# Design review: a nanobody against a DUF5678 protein

The target is a DUF5678 domain-containing protein from Paenibacillaceae, possibly a single domain of it.

Target sequence: MDGDLILMKQFKVFIEHEDTWHSFGTFQADNSEMALELARSSKRELIDQYSFTEEELPFINMEVEELPS

Starting nanobody: QVQLVESGGGLVQPGGSLRLSCVASGFSFSSNPPVLVGWFRQAPGKEREGLSLIFLGESGLTSYSDSVKGRFTISRDNAKNTVYLQMNSLKPEDTAVYYCVAVFVRPGGKTDYWGQGTQVTVSS

This is the structural model for those sequences.
């Protein structure tokens, strides 16, 4: 099972908005880098939930935590 | 409506090679969406096994299961809305139905779309 972990891991992504860290959500991915890329690409959710402008999107600070399987 | 169509399967000798194709419709790779596309397989009597994924965003990050690392290569052609799986050094154990999958990931969930599958048989 562990050697075939395509989409078996979950990552909680946190974003910083107005000097406060928020849980953005949980992403299924193979590794933390992929989870962060998925999070950065979730533009509609970032804009709709946190009112980021498109110009702000590249500058959002994010952190990631791998969740226990 | 998202659809995925696999092709390129067939019969091949051990040690041989095949290239699978997955043509997607209903969304565009060229927009670099937050979508993972990749390949799973299922042999008779076994559970479905994930093989490889490619992130359609600009980074193009890839991942592979240990069972195929070094033998299989995933790639994409955005202009053709197509993902490929190049399979080298094929073994009888690779015999399975191969499925293309597109995974639309969002915070807290995902939506999967599956192709109908293409048979790969590795046998003398």
């Amino acid at each position: 099972m562990d050697g075939d972990l395509i989409l078996m891991k979950q990552f909680k992504v946190f974003i910083e908005h107005e000097d406060t860290w928020h849980s953005f959500g949980t992403f299924q991915a193979d590794n933390s880098e992929m989870a962060l890329e998925l999070a950065r690409s979730s533009k509609r959710e970032l804009i709709d939930q946190y009112s980021f402008t498109e110009e702000e999107l590249p500058f959002i600070n994010m952190e990631v935590e791998e969740l226990p399987s | 409506q998202v659809q995925l169509v696999e092709s390129g399967g067939g019969l091949v000798q051990p040690g041989g090679s095949l290239r699978l194709s997955c043509v997607a419709s209903g969304f565009s790779f060229s927009s670099n969406p937050p979508v993972l596309v990749g390949w799973f397989r299922q042999a008779p009597g076994k559970e479905r096994e994930g093989l490889s994924l490619i992130f359609l965003g600009e980074s193009g990050l890839t991942s592979y299961s240990d069972s195929v690392k070094g033998r299989f290569t995933i790639s994409r052609d955005n202009a053709k809305n197509t993902v490929y799986l190049q399979m080298n050094s094929l073994k009888p154990e690779d015999t399975a139905v191969y499925y293309c999958v597109a995974v639309f990931v969002r915070p807290g969930g995902k939506t999967d779309y599956w192709g109908q599958g293409t048979q790969v048989t590795v046998s003398s």

The site spans a target strand (Phe24 to Ala29), a helical face (Glu33 to Glu45), the loop between them and a loop near the N-terminus. At the start, the binder's CDR1 and CDR2 lie against the helical face, CDR3 meets the strand, and several framework and CDR residues touch the N-terminal loop. Numbering is sequential along each chain and follows no antibody scheme. All structures and binding outcomes here are predictions, with no affinity measurements behind them.

Each round is compared with the parent sequence, the best design up to that point.

## 1. Leu36Ile

Leu36Ile in CDR1 leaves predicted binding about the same. Leucine rests against target Met34 and Leu38, whereas isoleucine reaches only Met34. Elsewhere, binder Leu53 gains target Met34, binder Ser59 gains target Glu37, and binder Ser65 loses target Asp4. These changes may cancel out, and the parent sequence keeps leucine.

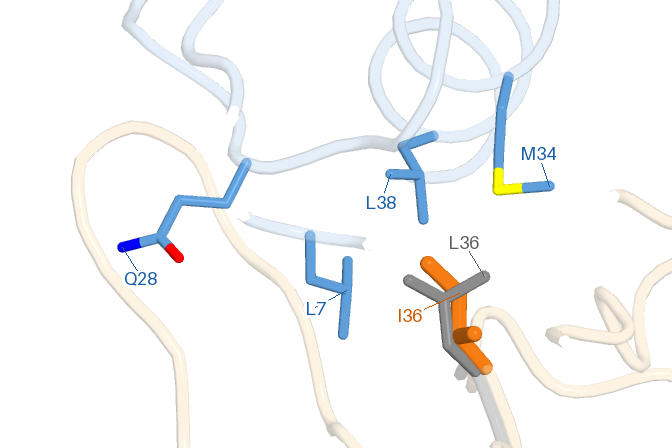
Leu36Ile, with the old side chain gray, the new one orange, and target Leu7, Gln28, Met34 and Leu38 blue. The close-ups each come from a single predicted structure, whose polar contacts are dashed; the description keeps to bonds found in a majority of the models.

## 2. Val35Ala/Phe55Leu/Lys110Glu

With Val35Ala/Phe55Leu/Lys110Glu, predicted binding is weaker. In the parent sequence, CDR1 Val35 has no stable partner, CDR2 Phe55 covers target Glu37 and Leu38, and CDR3 Lys110 lies against target Gln28. The variant cannot be placed reliably on the target, and no single substitution can be blamed.

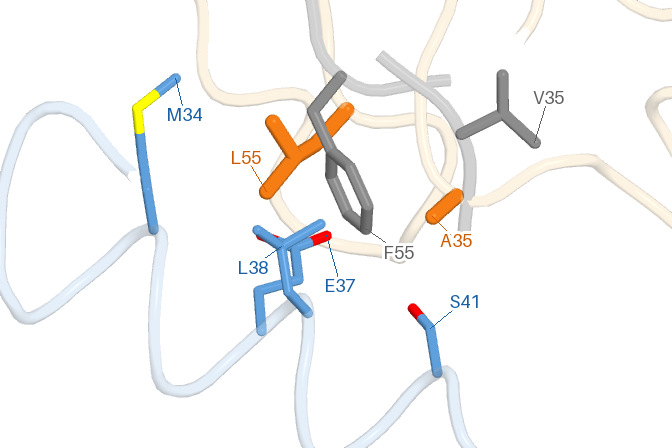
Phe55Leu and Val35Ala with target Met34, Glu37, Leu38 and Ser41.

## 3. Gly109Ser

The CDR3 variant Gly109Ser is predicted to bind more tightly and becomes the parent sequence. Glycine only grazes target Thr26, and serine makes no lasting contact, but nearby binder Arg106 gains a salt bridge to target Glu45. Serine is less flexible than glycine, so it may help indirectly by steadying the loop.

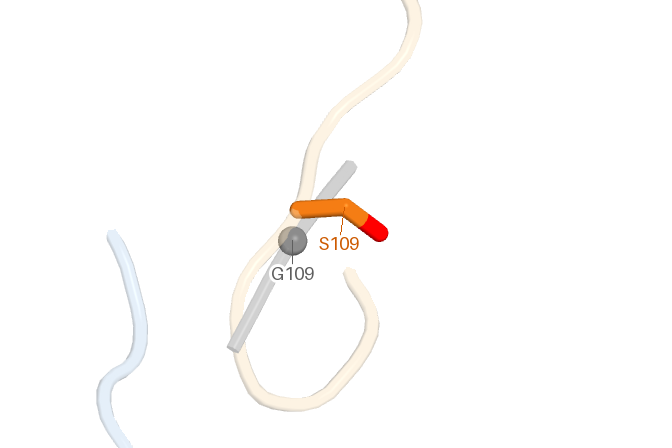
Gly109Ser, with no target residue near enough to draw.

## 4. Leu53Tyr

The predicted effect of Leu53Tyr in CDR2 is negative. Leucine makes a hydrophobic contact with target Ile6, while the variant has no dependable pose. A bulky ring with a polar tip may be hard to fit beside the target's N-terminal loop.

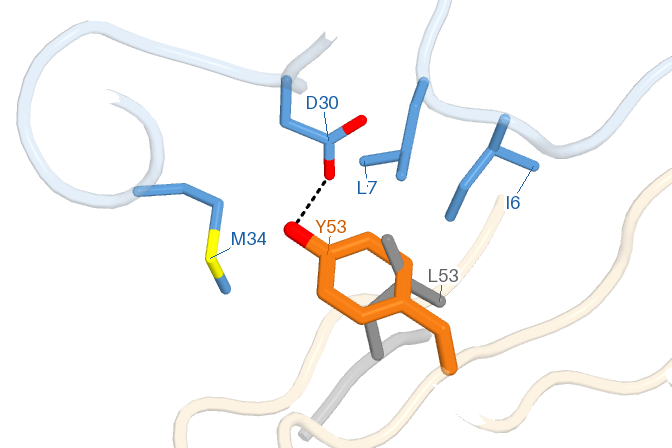
Leu53Tyr with target Ile6, Leu7, Asp30 and Met34.

## 5. Val105Leu

Val105Leu in CDR3 weakens predicted binding. Valine sits on target Phe27 and Leu38, a hydrophobic patch where strand meets helix. With leucine the binding mode becomes uncertain. Both side chains are nonpolar, which suggests that size or branching is the constraint.

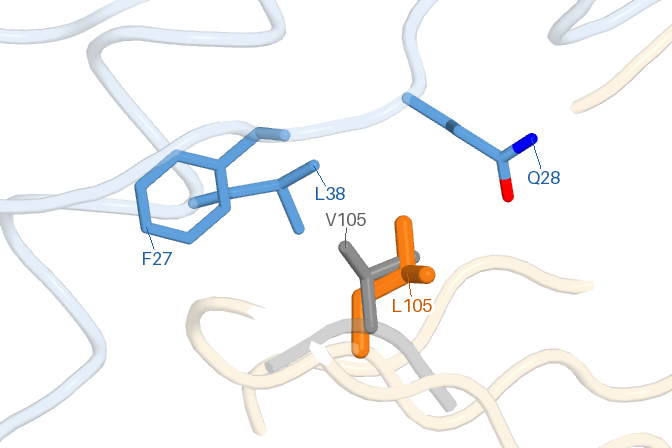
Val105Leu with target Phe27, Gln28 and Leu38.

## 6. Lys110Arg

For Lys110Arg in CDR3, predicted binding is stronger, and the substitution is carried forward. Lysine lies against target Gln28, whereas arginine only brushes it, and the binder shifts on the target. The charge is unchanged, and the local contacts do not explain the gain.

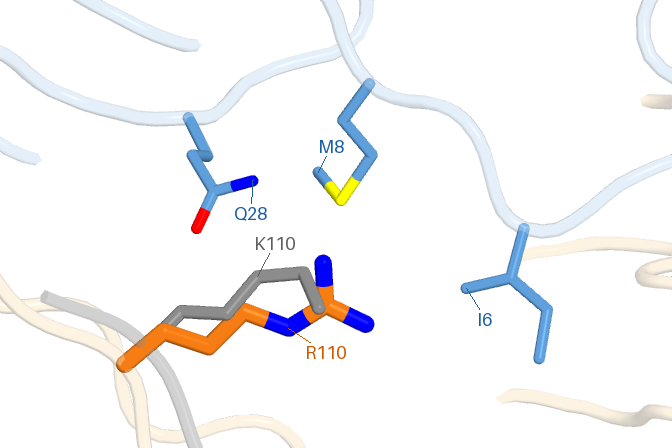
Lys110Arg with target Ile6, Met8 and Gln28.

## 7. Ser59Gln

With Ser59Gln in CDR2, the nanobody is predicted to bind more weakly. Serine scarcely reaches target Glu37, while the longer glutamine settles against it. The added contact brings no benefit, and the reason for the loss is unclear.

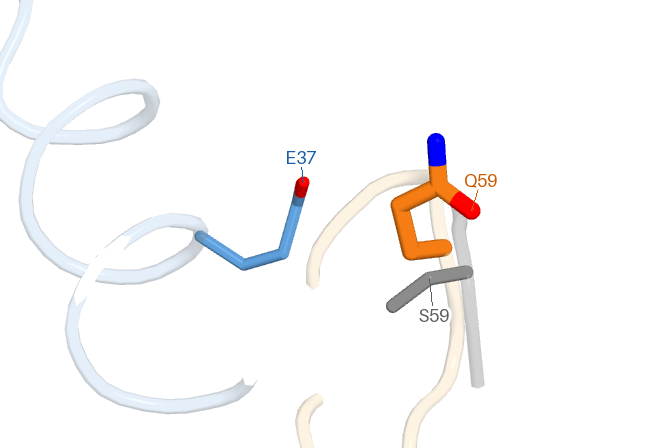
Ser59Gln beside target Glu37.

## 8. Pro34Tyr

Pro34Tyr in CDR1 has a large negative predicted effect. Both residues contact target Ser41, so a lost partner is not the explanation. Proline's compact ring restricts the backbone and may hold CDR1 in a shape that suits the helical face.

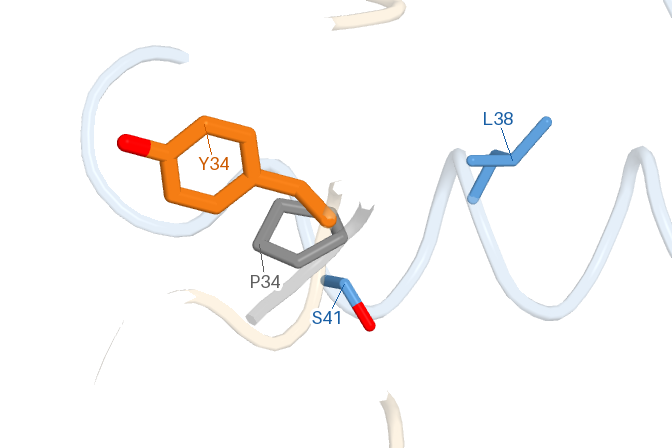
Pro34Tyr with target Leu38 and Ser41.

## 9. Pro34Tyr/Phe55Tyr/Val105Tyr/Arg110Ser

Pro34Tyr/Phe55Tyr/Val105Tyr/Arg110Ser, spanning all three CDRs, is predicted to bind much more weakly. The original residues meet target Ser41, Glu37, Leu38, Phe27 and, lightly, Gln28; the variant yields no trustworthy complex. Pro34Tyr is already costly alone, so this round says little about the other substitutions.

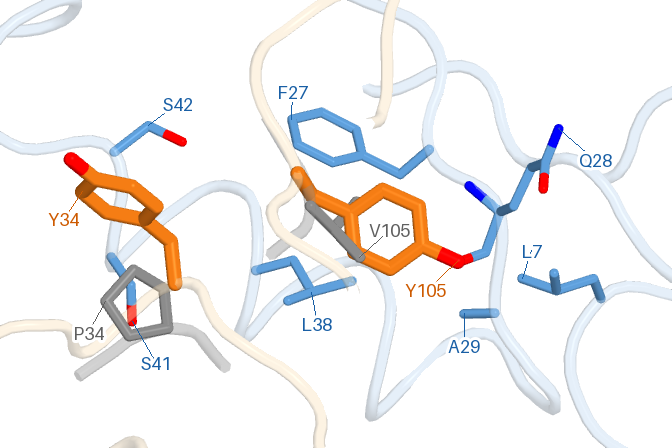
Val105Tyr and Pro34Tyr with target residues including Phe27, Leu38 and Ser41.

## 10. Leu36Ile/Leu53Met/Val105Trp

Combining Leu36Ile/Leu53Met/Val105Trp makes predicted binding far weaker. In the parent sequence, Leu36 contacts target Met34, Leu53 skims target Asp30, and Val105 occupies the target's Phe27 and Leu38 patch. The new contacts cannot be assigned with confidence. Crowding by tryptophan would agree with round 5, although it is not isolated here.

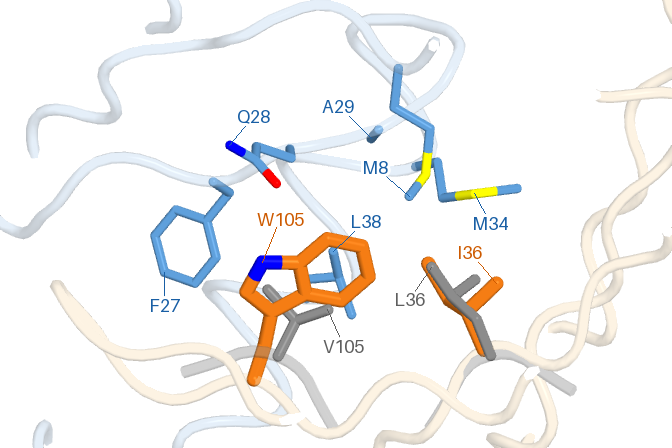
Val105Trp and Leu36Ile with target residues including Phe27, Met34 and Leu38.

## 11. Pro34Leu/Val105Phe/Arg110Ser

The predicted effect of Pro34Leu/Val105Phe/Arg110Ser is strongly negative. It replaces the proline on target Ser41, the valine on target Phe27 and Leu38, and the arginine near target Gln28, leaving no well-defined pose. A looser CDR1 and excess bulk at binder position 105 are both plausible causes.

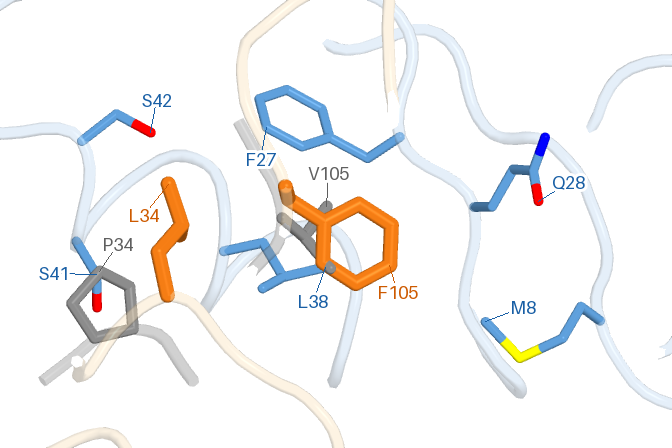
Val105Phe and Pro34Leu with target residues including Phe27, Leu38 and Ser41.

## 12. Gly108Phe

Gly108Phe in CDR3 gives weaker predicted binding. Glycine forms a backbone-to-backbone hydrogen bond with target Thr26. Phenylalanine keeps that bond and adds packing against target Gly25 and Thr26. The contacts alone do not explain the loss, though an aromatic ring may be an awkward fit beside this strand.

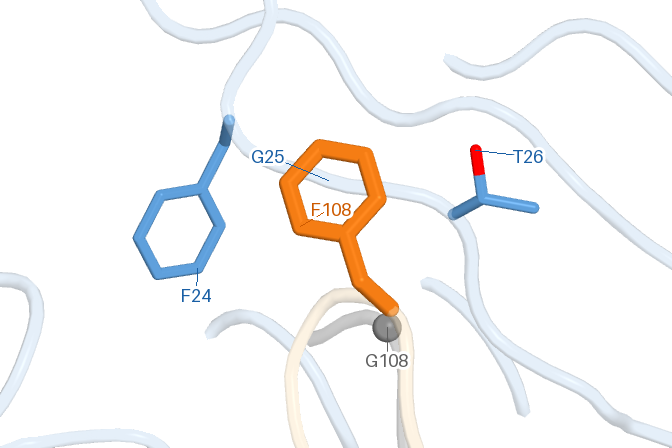
Gly108Phe with target Phe24, Gly25 and Thr26.

## 13. Phe55Arg

The CDR2 variant Phe55Arg is predicted to bind far more weakly. Phenylalanine covers target Glu37 and Leu38. Arginine could in principle pair with the glutamate, but no reliable pose emerges. The position probably needs a nonpolar side chain against the leucine and the glutamate's carbon chain.

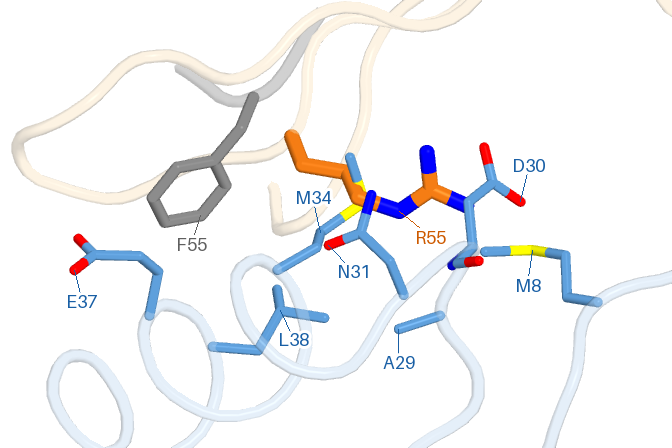
Phe55Arg laid onto the parent sequence's pose, with target residues including Asp30, Met34, Glu37 and Leu38.

## 14. Phe55Leu/Ser59Gln/Gly108Asn

Phe55Leu/Ser59Gln/Gly108Asn has a positive predicted effect, and all three substitutions enter the parent sequence. Leu55 preserves the packing on target Glu37 and Leu38, while Gln59 only grazes target Glu33 and Glu37. Asn108 keeps the backbone bond to target Thr26 and adds a hydrogen bond to that residue's backbone, chemistry well suited to an exposed strand. This round cannot apportion credit, though Ser59Gln alone is unfavorable in round 7.

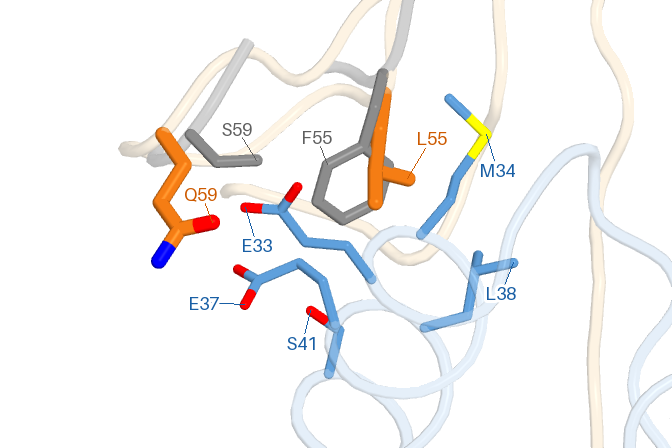
Phe55Leu and Ser59Gln with target Glu33, Met34, Glu37, Leu38 and Ser41.

## 15. Phe29Ile/Val37Met/Val103Ala/Arg110Leu

With Phe29Ile/Val37Met/Val103Ala/Arg110Leu, the design is predicted to bind more tightly, and the whole set is kept. CDR1 positions 29 and 37 have no persistent target contact before or after. In CDR3, Val103 rests on target Leu7, whereas alanine just reaches target Leu5. Leu110 retains arginine's contact with target Gln28 and trades target Leu7 for Leu5.

Binder Leu36 and Leu53 also gain target Met8, Leu53 releases target Ile6, and binder Pro33 gains target Ser41. This suggests a better hydrophobic fit around the target's N-terminal loop, although no substitution is isolated.

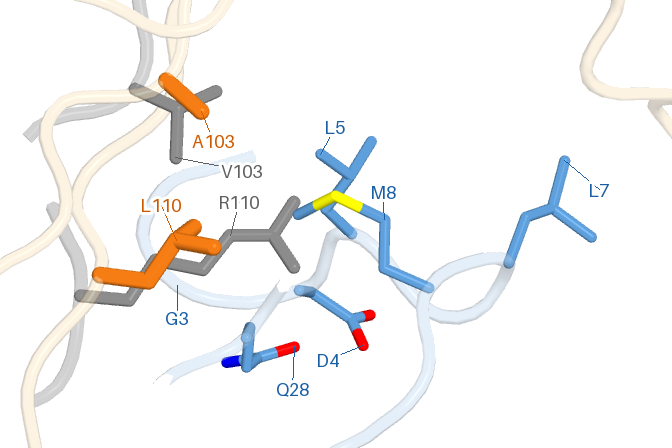
Arg110Leu and Val103Ala with target residues including Leu5, Leu7, Met8 and Gln28.

## 16. Asn108Tyr

After Asn108Tyr in CDR3, predicted binding is much weaker. Tyrosine retains the backbone-to-backbone bond and lies against target Gly25 and Thr26, but asparagine's additional hydrogen bond disappears, and binder Pro107 loses target Ser42. Together with round 12, this suggests that the strand rewards hydrogen bonding over aromatic packing here.

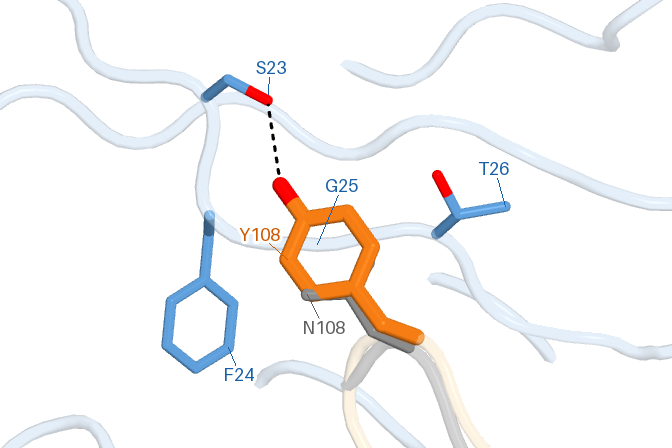
Asn108Tyr with target Ser23, Phe24, Gly25 and Thr26.

## 17. Leu36Tyr/Leu110Asn/Thr111Gly/Asp112Asn

Leu36Tyr/Leu110Asn/Thr111Gly/Asp112Asn has a large negative predicted effect. In CDR1, Tyr36 keeps target Met34 but exchanges Met8 for Leu38. In CDR3, Asn110 gains a hydrogen bond to target Gln28 but loses Leu5, position 112 loses its faint touch on Leu5, and position 111 still has no stable partner. Binder Pro33, Leu53 and Pro107 also lose target Ser41, Asp30 and Ser42, respectively. Poorer coverage of the target's hydrophobic N-terminal residues may contribute.

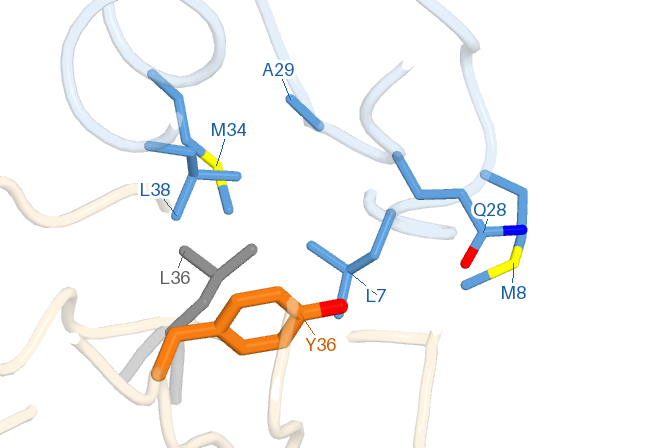
Leu36Tyr with target residues including Met8, Met34 and Leu38.

## 18. Leu55Phe

The CDR2 reversion Leu55Phe is predicted to bind much more weakly. Leucine now contacts target Met34, Glu37 and Leu38, while phenylalanine misses Met34. Binder Leu36 swaps target Met8 for Leu38, and binder Pro33 loses target Ser41. This isolates a preference for leucine in the present background, perhaps because the larger ring disturbs neighboring CDR1 packing. The loss in round 2 may therefore reflect the accompanying substitutions or the different background.

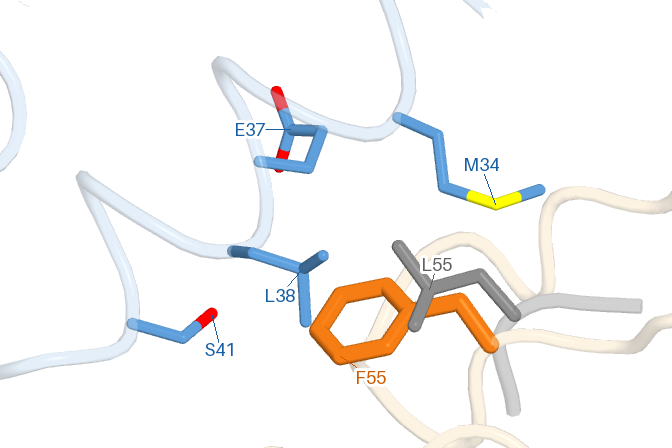
Leu55Phe with target Met34, Glu37, Leu38 and Ser41.

## The resulting design and what the target favors

The best design comes from round 15, and its predicted binding is far stronger than that of the start, with a confidently modelled interface. It carries Phe29Ile/Val37Met/Phe55Leu/Ser59Gln/Val103Ala/Gly108Asn/Gly109Ser/Lys110Leu.

Final sequence: QVQLVESGGGLVQPGGSLRLSCVASGFSISSNPPVLMGWFRQAPGKEREGLSLILLGEQGLTSYSDSVKGRFTISRDNAKNTVYLQMNSLKPEDTAVYYCVAAFVRPNSLTDYWGQGTQVTVSS

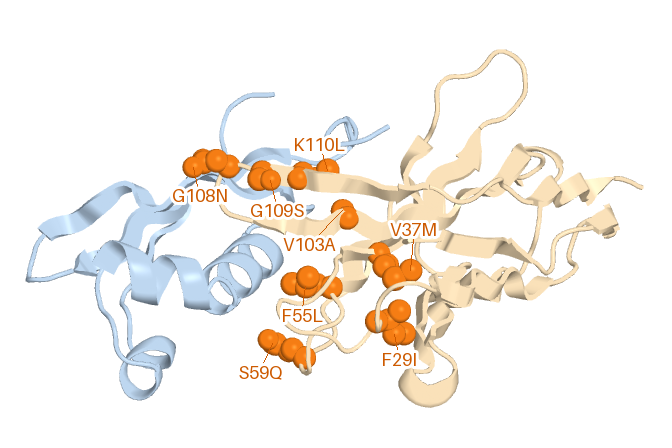
The final complex, with the target pale blue, the binder pale orange and side chains that differ from the start as orange spheres.

The predictions favor modestly sized aliphatic side chains across the hydrophobic surface. Binder Leu55 on target Met34, Glu37 and Leu38, Val105 on target Phe27 and Leu38, and Pro34 on target Ser41 each have support from single substitutions. Binder Leu36 and Leu53 cover target Met8, while binder Leu110, Phe40 and Val101 gather around target Leu5.

Along the strand, the predictions favor a small polar residue, with binder Asn108 bonding to the backbone of target Thr26 and Ser109 possibly steadying the loop. Other contacts come from binder positions never varied: Arg106 pairs with target Glu45, Ser63 bonds to target Asp30, Leu61 lies on the helical face, and Pro107 covers target Phe24 and Phe27.

The predictions disfavor aromatic rings at binder positions 34, 53, 55 and 108, arginine at 55, and every enlargement tried at 105. Added contact alone is a poor guide on this target, where side-chain size and fit appear to matter more.